# A helical minibinder against a Bacillaceae sulfotransferase

The target was a sulfotransferase family protein from Bacillaceae. Its site was mostly helical, with aromatic and aliphatic side chains among polar groups, and the binder was a 70-residue chain of three helices. All structures and binding effects here were computed, not measured.

Target sequence: MYKDKTVIFIHIPKTGGTSLAEMIKKHYNPAEVQEVKFASINTIKKINENIKLVTGHHVFGHYQDTGPCVYVTMLRDPVERLISQYYYDKYVLKIDGIARYSLEEYAQLDYNVNLQTKYIAGGTVNVKQAISNLKTFAFFGITEMFSESLVLMEKTFGWKNSPYSKINVNEKKPKIETIPKETIEKIEKANFFDIQLYKWAKKHFEKRLRYNK

Starting binder: GLTEEEMIKLVEKAFSAAYHALLFAGKQGKEVYRILKPTIDRANKWVEEKGLEEEFKELREDYLALVNKL

Here is the predicted structure of the unmutated complex.
């Protein structure tokens, strides 16, 4: 169904999108893949000629004059995503300013909250627009159902079995059960729109998964 | 220690994270910049010490463009 359409993968940070992108790339000639780095997103507004797959941390609607294209993304529980981002910034990137921020304080910084809504809505915190856009995507997966997401994606695109093992990201973060309930509630409040988006997406994904049994 | 290749990747990720944070900071742009500045200053210093300014030119320019709008 999506033959002759360029696939644009919206890689929302900390959703398992690196793993999904690697699986998607296995179905393409490397010469047909354009991987757009964060550093280049602002200057790269067009997809190169003869590209069949674009990956990057770009919002919906970023590229001009795309020709026939479809979107793909990966969505994660918003609380898990924010916690993962906090620990990544603090312990992997070692951003000095974050070192003094608690998880609760970090959750109040707007640049990382409702991030999935921002990406899917095209840069704004507009969950109604994000859901409307997401309805037009060829596929979206759910990080917490990664194996099911991979299978459903392969069926959607008519791809043959990808060789895979259980793809686990070994993240350096605490388990959510060890985080105070009050902190979790504050993160949920800060990510109100992402929670609405994720609830819609998970329900829709589960219906699609049952239909494709 | 990190190898030079590992450090290059880390510095690229730091600039990319900083760019992303400022892009989505909204009304918090100045606060987000304050959070990021020490790390980006260290990254810039390392880039200059290694003579890698051309390799990081786009990253540095894109970040500065967002900073200049604050």
């Amino acid at each position: 169904m999506y033959k002759d359409k360029t696939v644009i993968f919206i890689h929302i940070p900390k959703t398992g999108g690196t793993s999904l992108a690697e699986m998607i790339k296995k179905h393409y000639n490397p010469a047909e893949v354009q991987e757009v780095k964060f550093a280049s997103i602002n200057t790269i507004k067009k997809i190169n000629e003869n590209i069949k797959l674009v990956t990057g941390h770009h919002v919906f609607g970023h590229y001009q004059d795309t020709g026939p294209c479809v979107y793909v993304t990966m969505l994660r529980d918003p609380v898990e995503r924010l916690i993962s981002q906090y620990y990544y910034d603090k312990y992997v990137l070692k951003i000095d300013g974050i070192a003094r921020y608690s998880l609760e304080e970090y959750a109040q910084l707007d640049y990382n909250v409702n991030l999935q809504t921002k990406y899917i809505a095209g840069g704004t915190v507009n969950v109604k627009q994000a859901i409307s856009n997401l309805k037009t995507f060829a596929f979206f997966g759910i990080t917490e159902m990664f194996s099911e997401s991979l299978v459903l994606m392969e069926k959607t695109f008519g791809w043959k079995n990808s060789p895979y093992s259980k793809i686990n990201v070994n993240e350096k973060k605490p388990k959510i059960e060890t985080i105070p309930k009050e902190t979790i509630e504050k993160i949920e409040k800060a990510n109100f729109f992402d929670i609405q988006l994720y609830k819609w997406a998970k329900k829709h994904f589960e219906k699609r998964l049952r239909y494709n049994k | 220690g990190l190898t030079e290749e590992e450090m290059i990747k880390l510095v690229e990720k730091a600039f990319s994270a900083a760019y992303h944070a400022l892009l989505f900071a909204g009304k918090q742009g100045k606060e987000v910049y304050r959070i990021l500045k020490p790390t980006i200053d260290r990254a810039n210093k390392w880039v200059e010490e290694k003579g890698l300014e051309e390799e990081f030119k786009e990253l540095r320019e894109d970040y500065l463009a967002l900073v200049n709008k604050l």

Each mutant was built on the best design so far, called the template, and its substitutions were kept only if it ranked higher.

## Charged side chains on helices 2 and 3

Binder Glu58, which only grazed target Ala39 and Ser40, was changed to Gln. Against the template, this likely tied on predicted binding. Gln58 just reached target Thr43, and binder His20 lost its hydrogen bond to target Tyr119. The charge at this peripheral position seemed dispensable.

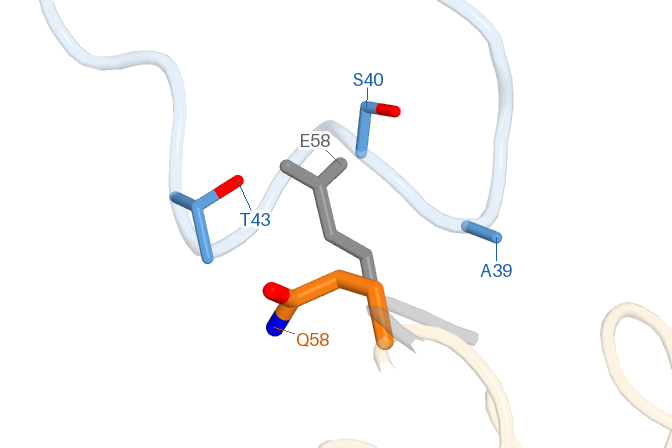
Glu58 to Gln near target Ala39, Ser40 and Thr43, with the old side chain gray, the new one orange and target residues blue. Each close-up shows one of several predicted models, with close polar atoms joined by dashes; the text goes by what most predictions agree on, which may be fewer bonds.

The next mutant paired Arg42 to Trp, at a salt bridge with target Asp96, with Glu58 to Met at the periphery. The template was predicted to remain the better binder. The mutant could not be placed reliably, so loss of the salt bridge is only a plausible cause.

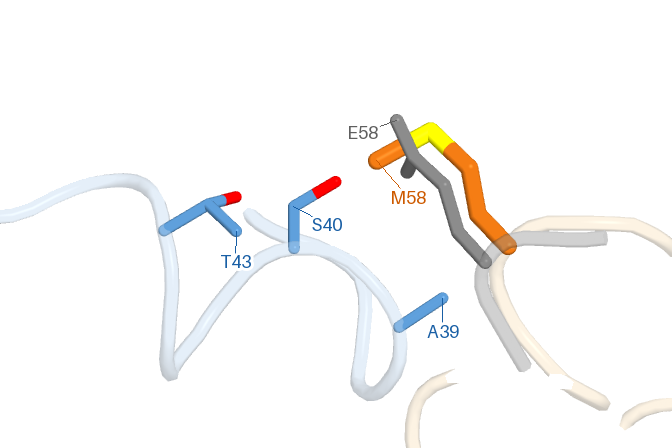
Glu58 to Met, with target Ala39, Ser40 and Thr43.

## Around target Tyr111 and Phe38

Leu36 to Tyr altered a helix 2 residue that rested against target Ile95. Relative to the template, it was predicted to bind far better, and it was kept. Tyr36 still met Ile95, but also packed against target Tyr111 and hydrogen-bonded to it. The larger ring probably bridged a gap that leucine could not.

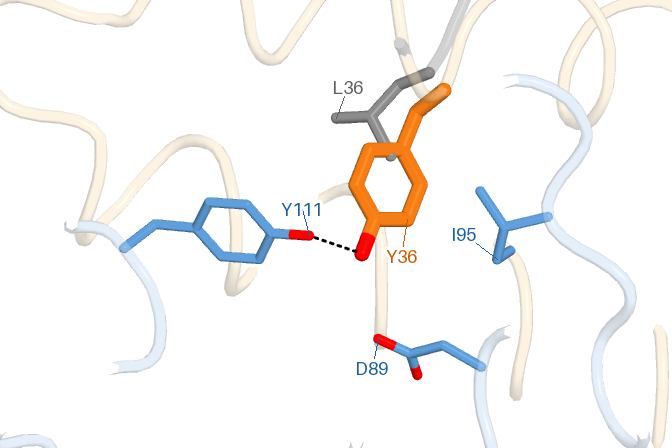
Leu36 to Tyr, with target Asp89, Ile95 and Tyr111.

On helix 1, Tyr19 to Phe changed a residue that lay across target Phe38, Ala39 and Ser40 and hydrogen-bonded to the Ala39 backbone. The computed outcome was a wash. Phe19 contacted target Phe38, Ala39 and Asn42, suggesting that the hydroxyl had added little.

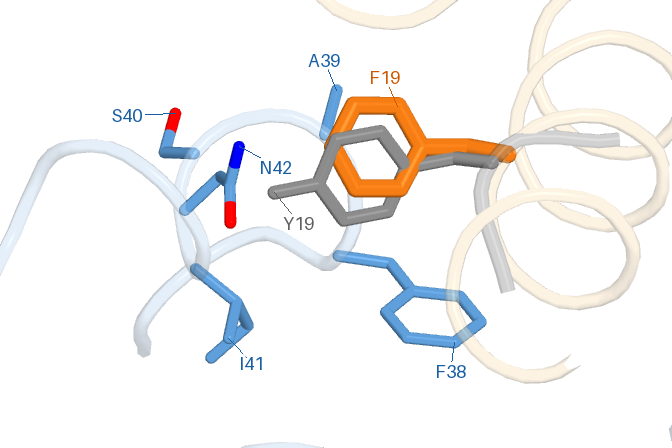
Tyr19 to Phe, with target Phe38 through Asn42.

Ala21 to Gln enlarged a small helix 1 residue that sat against target Tyr111. In modelled binding, the result was a large loss. Gln21 still touched Tyr111, but binder Phe24 no longer did, Leu10 left target Leu93, and Gln28 lost its hydrogen bond to the target Asp110 backbone. There was probably too little room for glutamine.

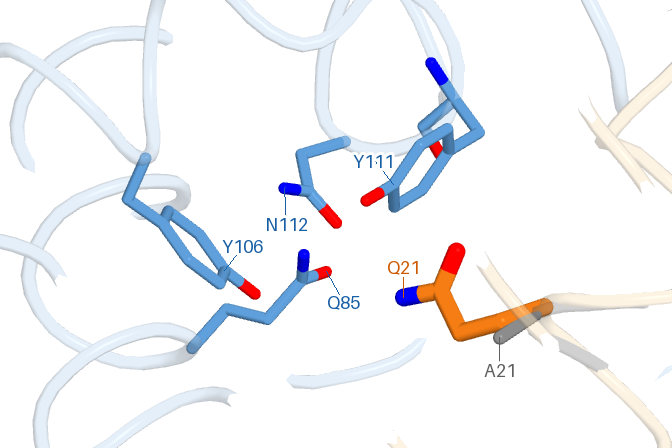
Ala21 to Gln, with target Gln85, Tyr106, Tyr111 and Asn112.

## The patch around target Leu115

Phe24 to Lys came with Leu59 to Met. On helix 1, Phe24 covered target Val59, Tyr111, Leu115, Lys118 and Tyr119, while Leu59 on helix 3 met target Phe38. Predicted affinity sank far below the template's. Lys24 retained only Tyr111 and Leu115, whereas Met59 added target Ala39. A positive charge in a largely hydrophobic patch, near Lys118, was the likelier problem, though neither substitution was tested alone.

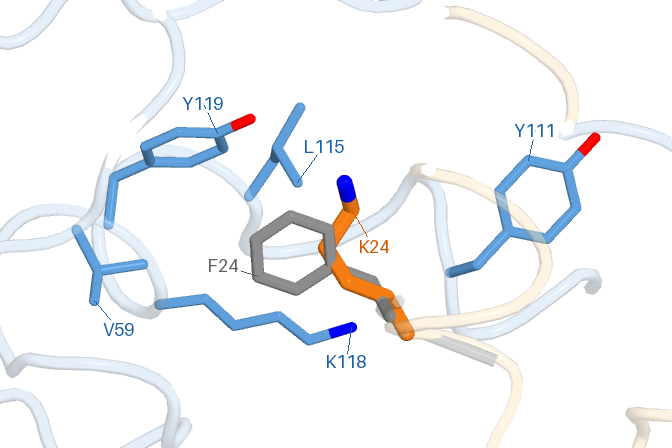
Phe24 to Lys, with target Val59, Tyr111, Leu115, Lys118 and Tyr119.

Phe24 to Tyr added a hydroxyl to the ring on that same patch. Against the template, it lost on predicted binding. The binder shifted, leaving Tyr24 against target Tyr111, Lys118 and Gly123 and pulling binder Ala21 off Tyr111. New contacts, including a salt bridge from binder Lys13 to target Asp89, did not compensate. As with lysine, the patch apparently disfavored a polar group.

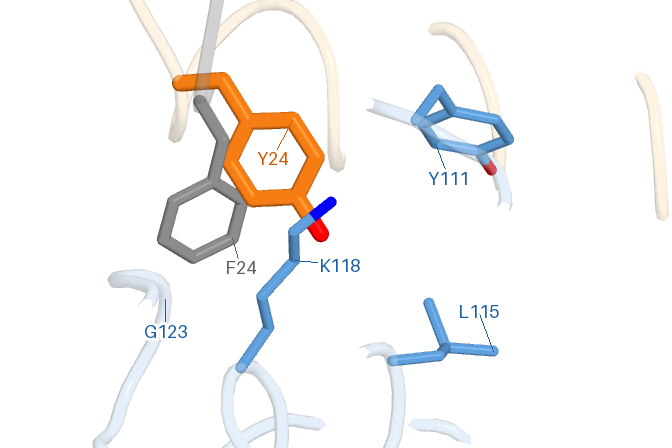
Phe24 to Tyr, with the old binder laid onto the new pose beside target Tyr111, Leu115, Lys118 and Gly123.

## The edges near target Phe38 and Leu93

Ser16 to Glu was combined with Glu31 to Leu. Ser16 on helix 1 touched target Phe38, and Glu31 on helix 2 skimmed target Tyr101 and Leu109. The template was predicted to be outperformed, and both substitutions were carried forward. Each new residue kept the same partners, while binder Asp62 gained contact with target Ala39. These contacts did not clearly explain the gain.

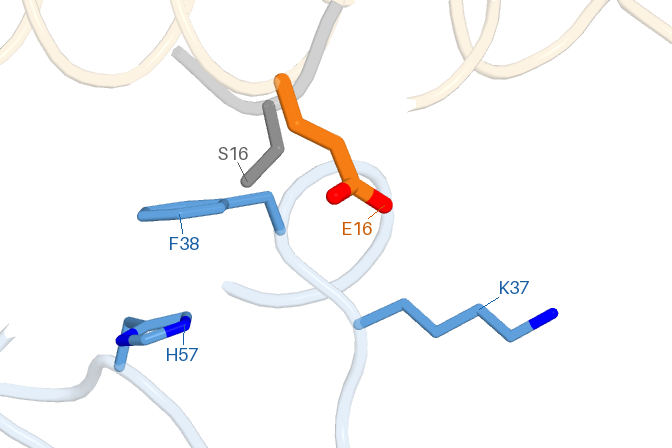
Ser16 to Glu, with target Lys37, Phe38 and His57.

Glu16 to Trp and Tyr19 to Leu replaced two neighbors of target Phe38, the tyrosine now also hydrogen-bonded to target Asn42. This mutant was expected to bind about as well as the template. Trp16 spread over target Lys37, Phe38 and His57, while Leu19 kept only Phe38. Gains and losses may have cancelled.

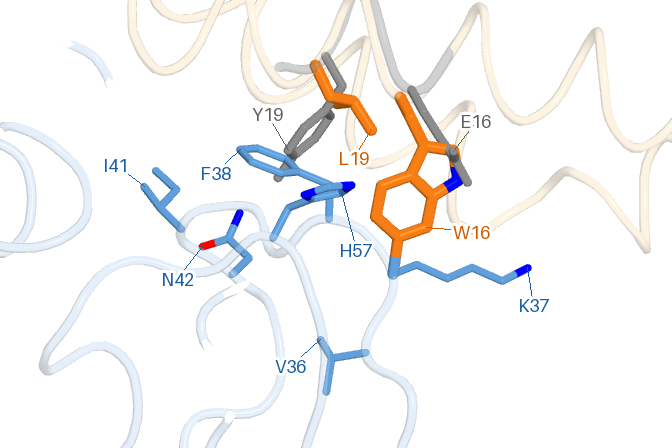
Glu16 to Trp and Tyr19 to Leu, with target Lys37, Phe38, Asn42 and His57.

Ala14 to Gln was paired with Asp62 to Asn. Ala14 on helix 1 had no consistent partner, and Asp62 on helix 3 lay against target Ala39. The computed outcome was a gain, and this became the template. Gln14 and Asn62 hydrogen-bonded to the target backbone at Leu93 and Ala39, respectively. Binder Lys13 also reached Leu93, and Glu58 hydrogen-bonded to target Ser40. The amides may have secured both edges, but their contributions were not separated.

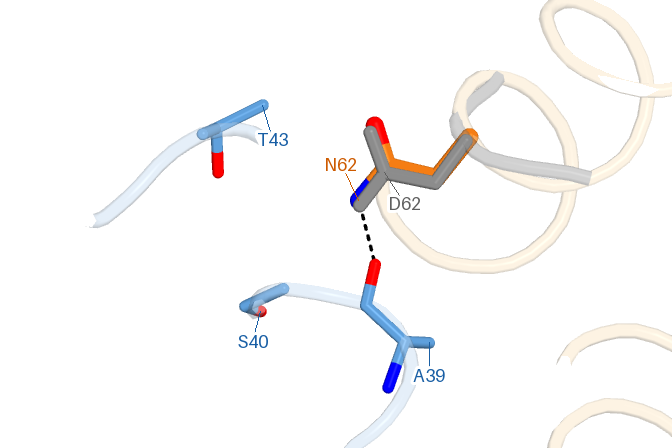
Asp62 to Asn, with target Ala39, Ser40 and Thr43.

## Hydrogen bonds and packing across the site

His20 to Phe was made with Gln28 to Tyr. His20 on helix 1 contacted target Phe38 and Leu115 and hydrogen-bonded to Tyr119, while loop residue Gln28 bonded to the target backbone at Gln108 and Asp110. In modelled binding, the result was a loss. Phe20 touched target Pro13, Phe38, Leu115 and Tyr119, and Tyr28 rested on Asp110. The extra packing probably failed to repay the missing hydrogen bonds.

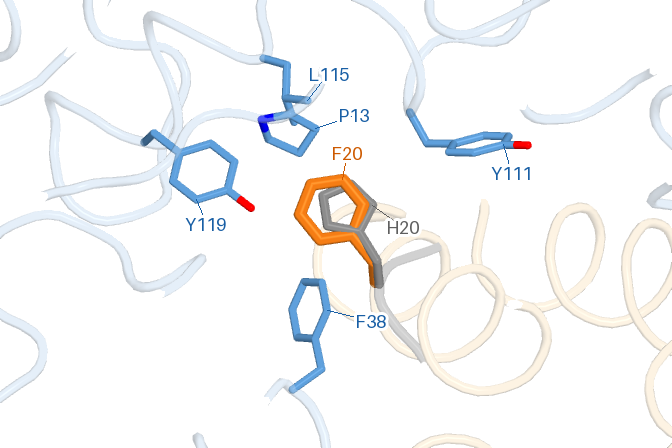
His20 to Phe, with target Pro13, Phe38, Leu115 and Tyr119.

Asn62 to Trp replaced the amide bonded to the target Ala39 backbone. Predicted affinity stayed level with the template's. Trp62 leaned on target Phe38, perhaps offsetting the loss of that bond and of the one from binder Glu58 to target Ser40.

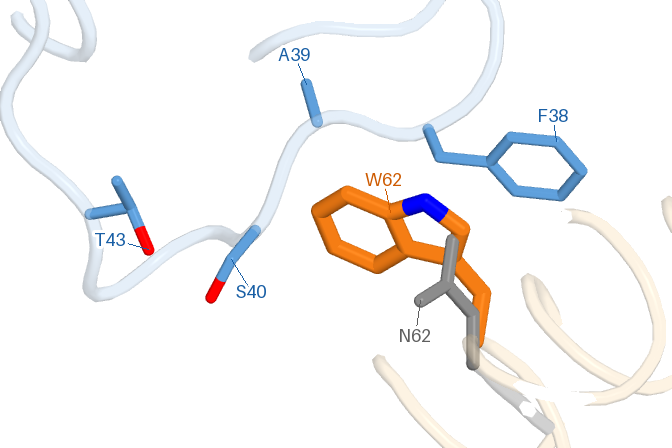
Asn62 to Trp, with target Phe38, Ala39, Ser40 and Thr43.

Tyr19 to His changed the ring that covered target Phe38 and Ala39 and bonded to Asn42. Against the template, it tied on predicted binding. His19 kept only Ala39, so the other contacts were probably worth little.

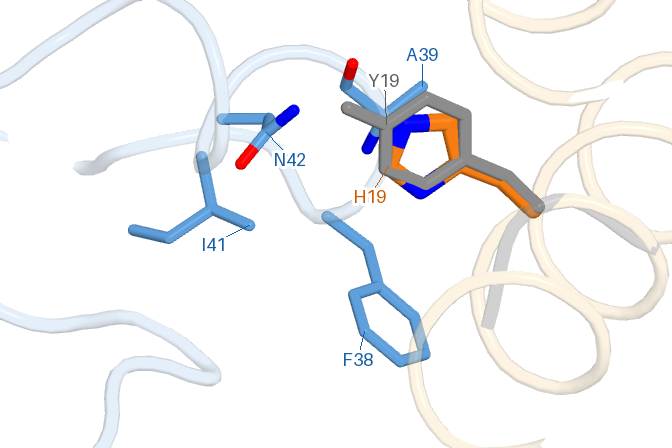
Tyr19 to His, with target Phe38, Ala39, Ile41 and Asn42.

Glu16 to Met came with Tyr36 to Phe. Glu16 now only brushed target Lys37, Phe38 and Ala39, while Tyr36 spanned target Ile95 and Tyr111. The template was predicted to be matched. Met16 packed against Lys37 and Phe38, and Phe36 kept both partners without the Tyr111 hydrogen bond. The ring therefore seemed more important than its hydroxyl, although Met16 could have masked a cost.

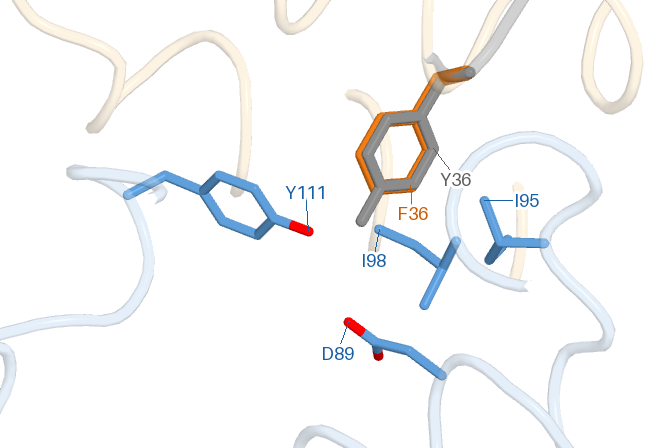
Tyr36 to Phe, with target Asp89, Ile95, Ile98 and Tyr111.

Leu23 to Ile reshaped a helix 1 side chain lying against target Phe38. Relative to the template, it was expected to bind about the same. Ile23 kept that contact, as might suit a similar hydrophobic residue. Binder Glu16 gained hydrogen bonds to the target backbone at Phe38 and Ala39, with no evident benefit.

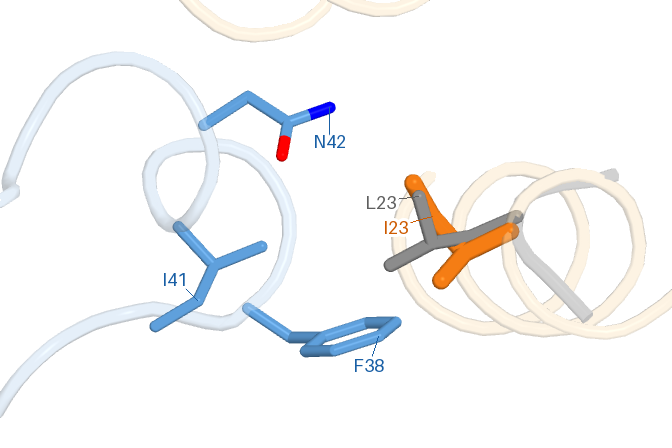
Leu23 to Ile, with target Phe38, Ile41 and Asn42.

Tyr19 to Met, beside target Phe38, Ala39 and Asn42, was combined with Gln28 to Ile, at the hydrogen bonds to target Gln108 and Asp110. The computed outcome was a wash. Met19 retained Phe38 and Ala39, while Ile28 scarcely reached target Asp110 and Tyr111. Gln28's bonds thus looked dispensable, so the earlier loss with Phe20 and Tyr28 may have reflected removing histidine or adding bulk to the loop.

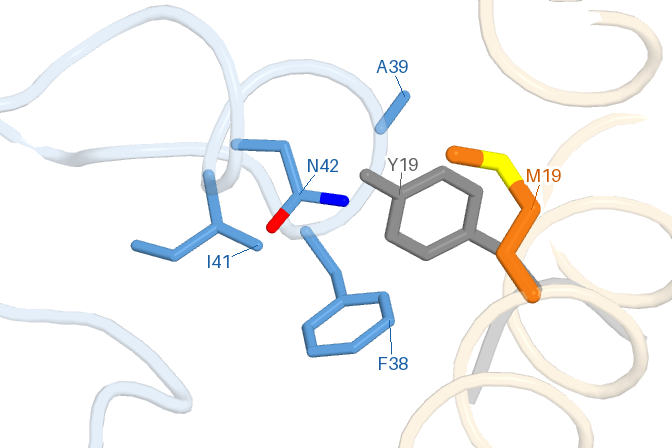
Tyr19 to Met, with target Phe38, Ala39, Ile41 and Asn42.

## The whole interface

The best design carried Leu36 to Tyr, Ser16 to Glu, Glu31 to Leu, Ala14 to Gln and Asp62 to Asn. Its interface was modelled with confidence, and it was predicted to bind far better than the start.

Final sequence: GLTEEEMIKLVEKQFEAAYHALLFAGKQGKLVYRIYKPTIDRANKWVEEKGLEEEFKELRENYLALVNKL

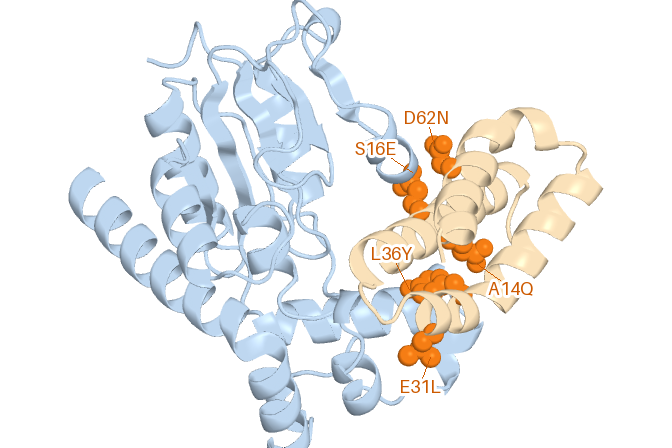
The final complex, with the target pale blue, the binder pale orange and side chains that differ from the start as orange spheres.

The predictions favored a binder fitted closely around target Tyr111, with a small Ala21, a nonpolar Phe24 extending to target Leu115, and an aromatic ring at binder position 36 reaching target Ile95. Alongside, binder Ile35 lay against target Gly97 and Ile98, and Thr39 and Arg42 engaged target Asp96, though none was varied alone. At the edges, Gln14 and Asn62, both bonded to the target backbone, were favored as a pair, as were Glu16 and Leu31.

Binder positions 16, 19, 23 and 62, near target Phe38, tolerated other side chains. The predictions argued against glutamine's bulk at position 21, a polar group at 24, and the paired substitutions that traded His20 or Arg42 for hydrophobic rings.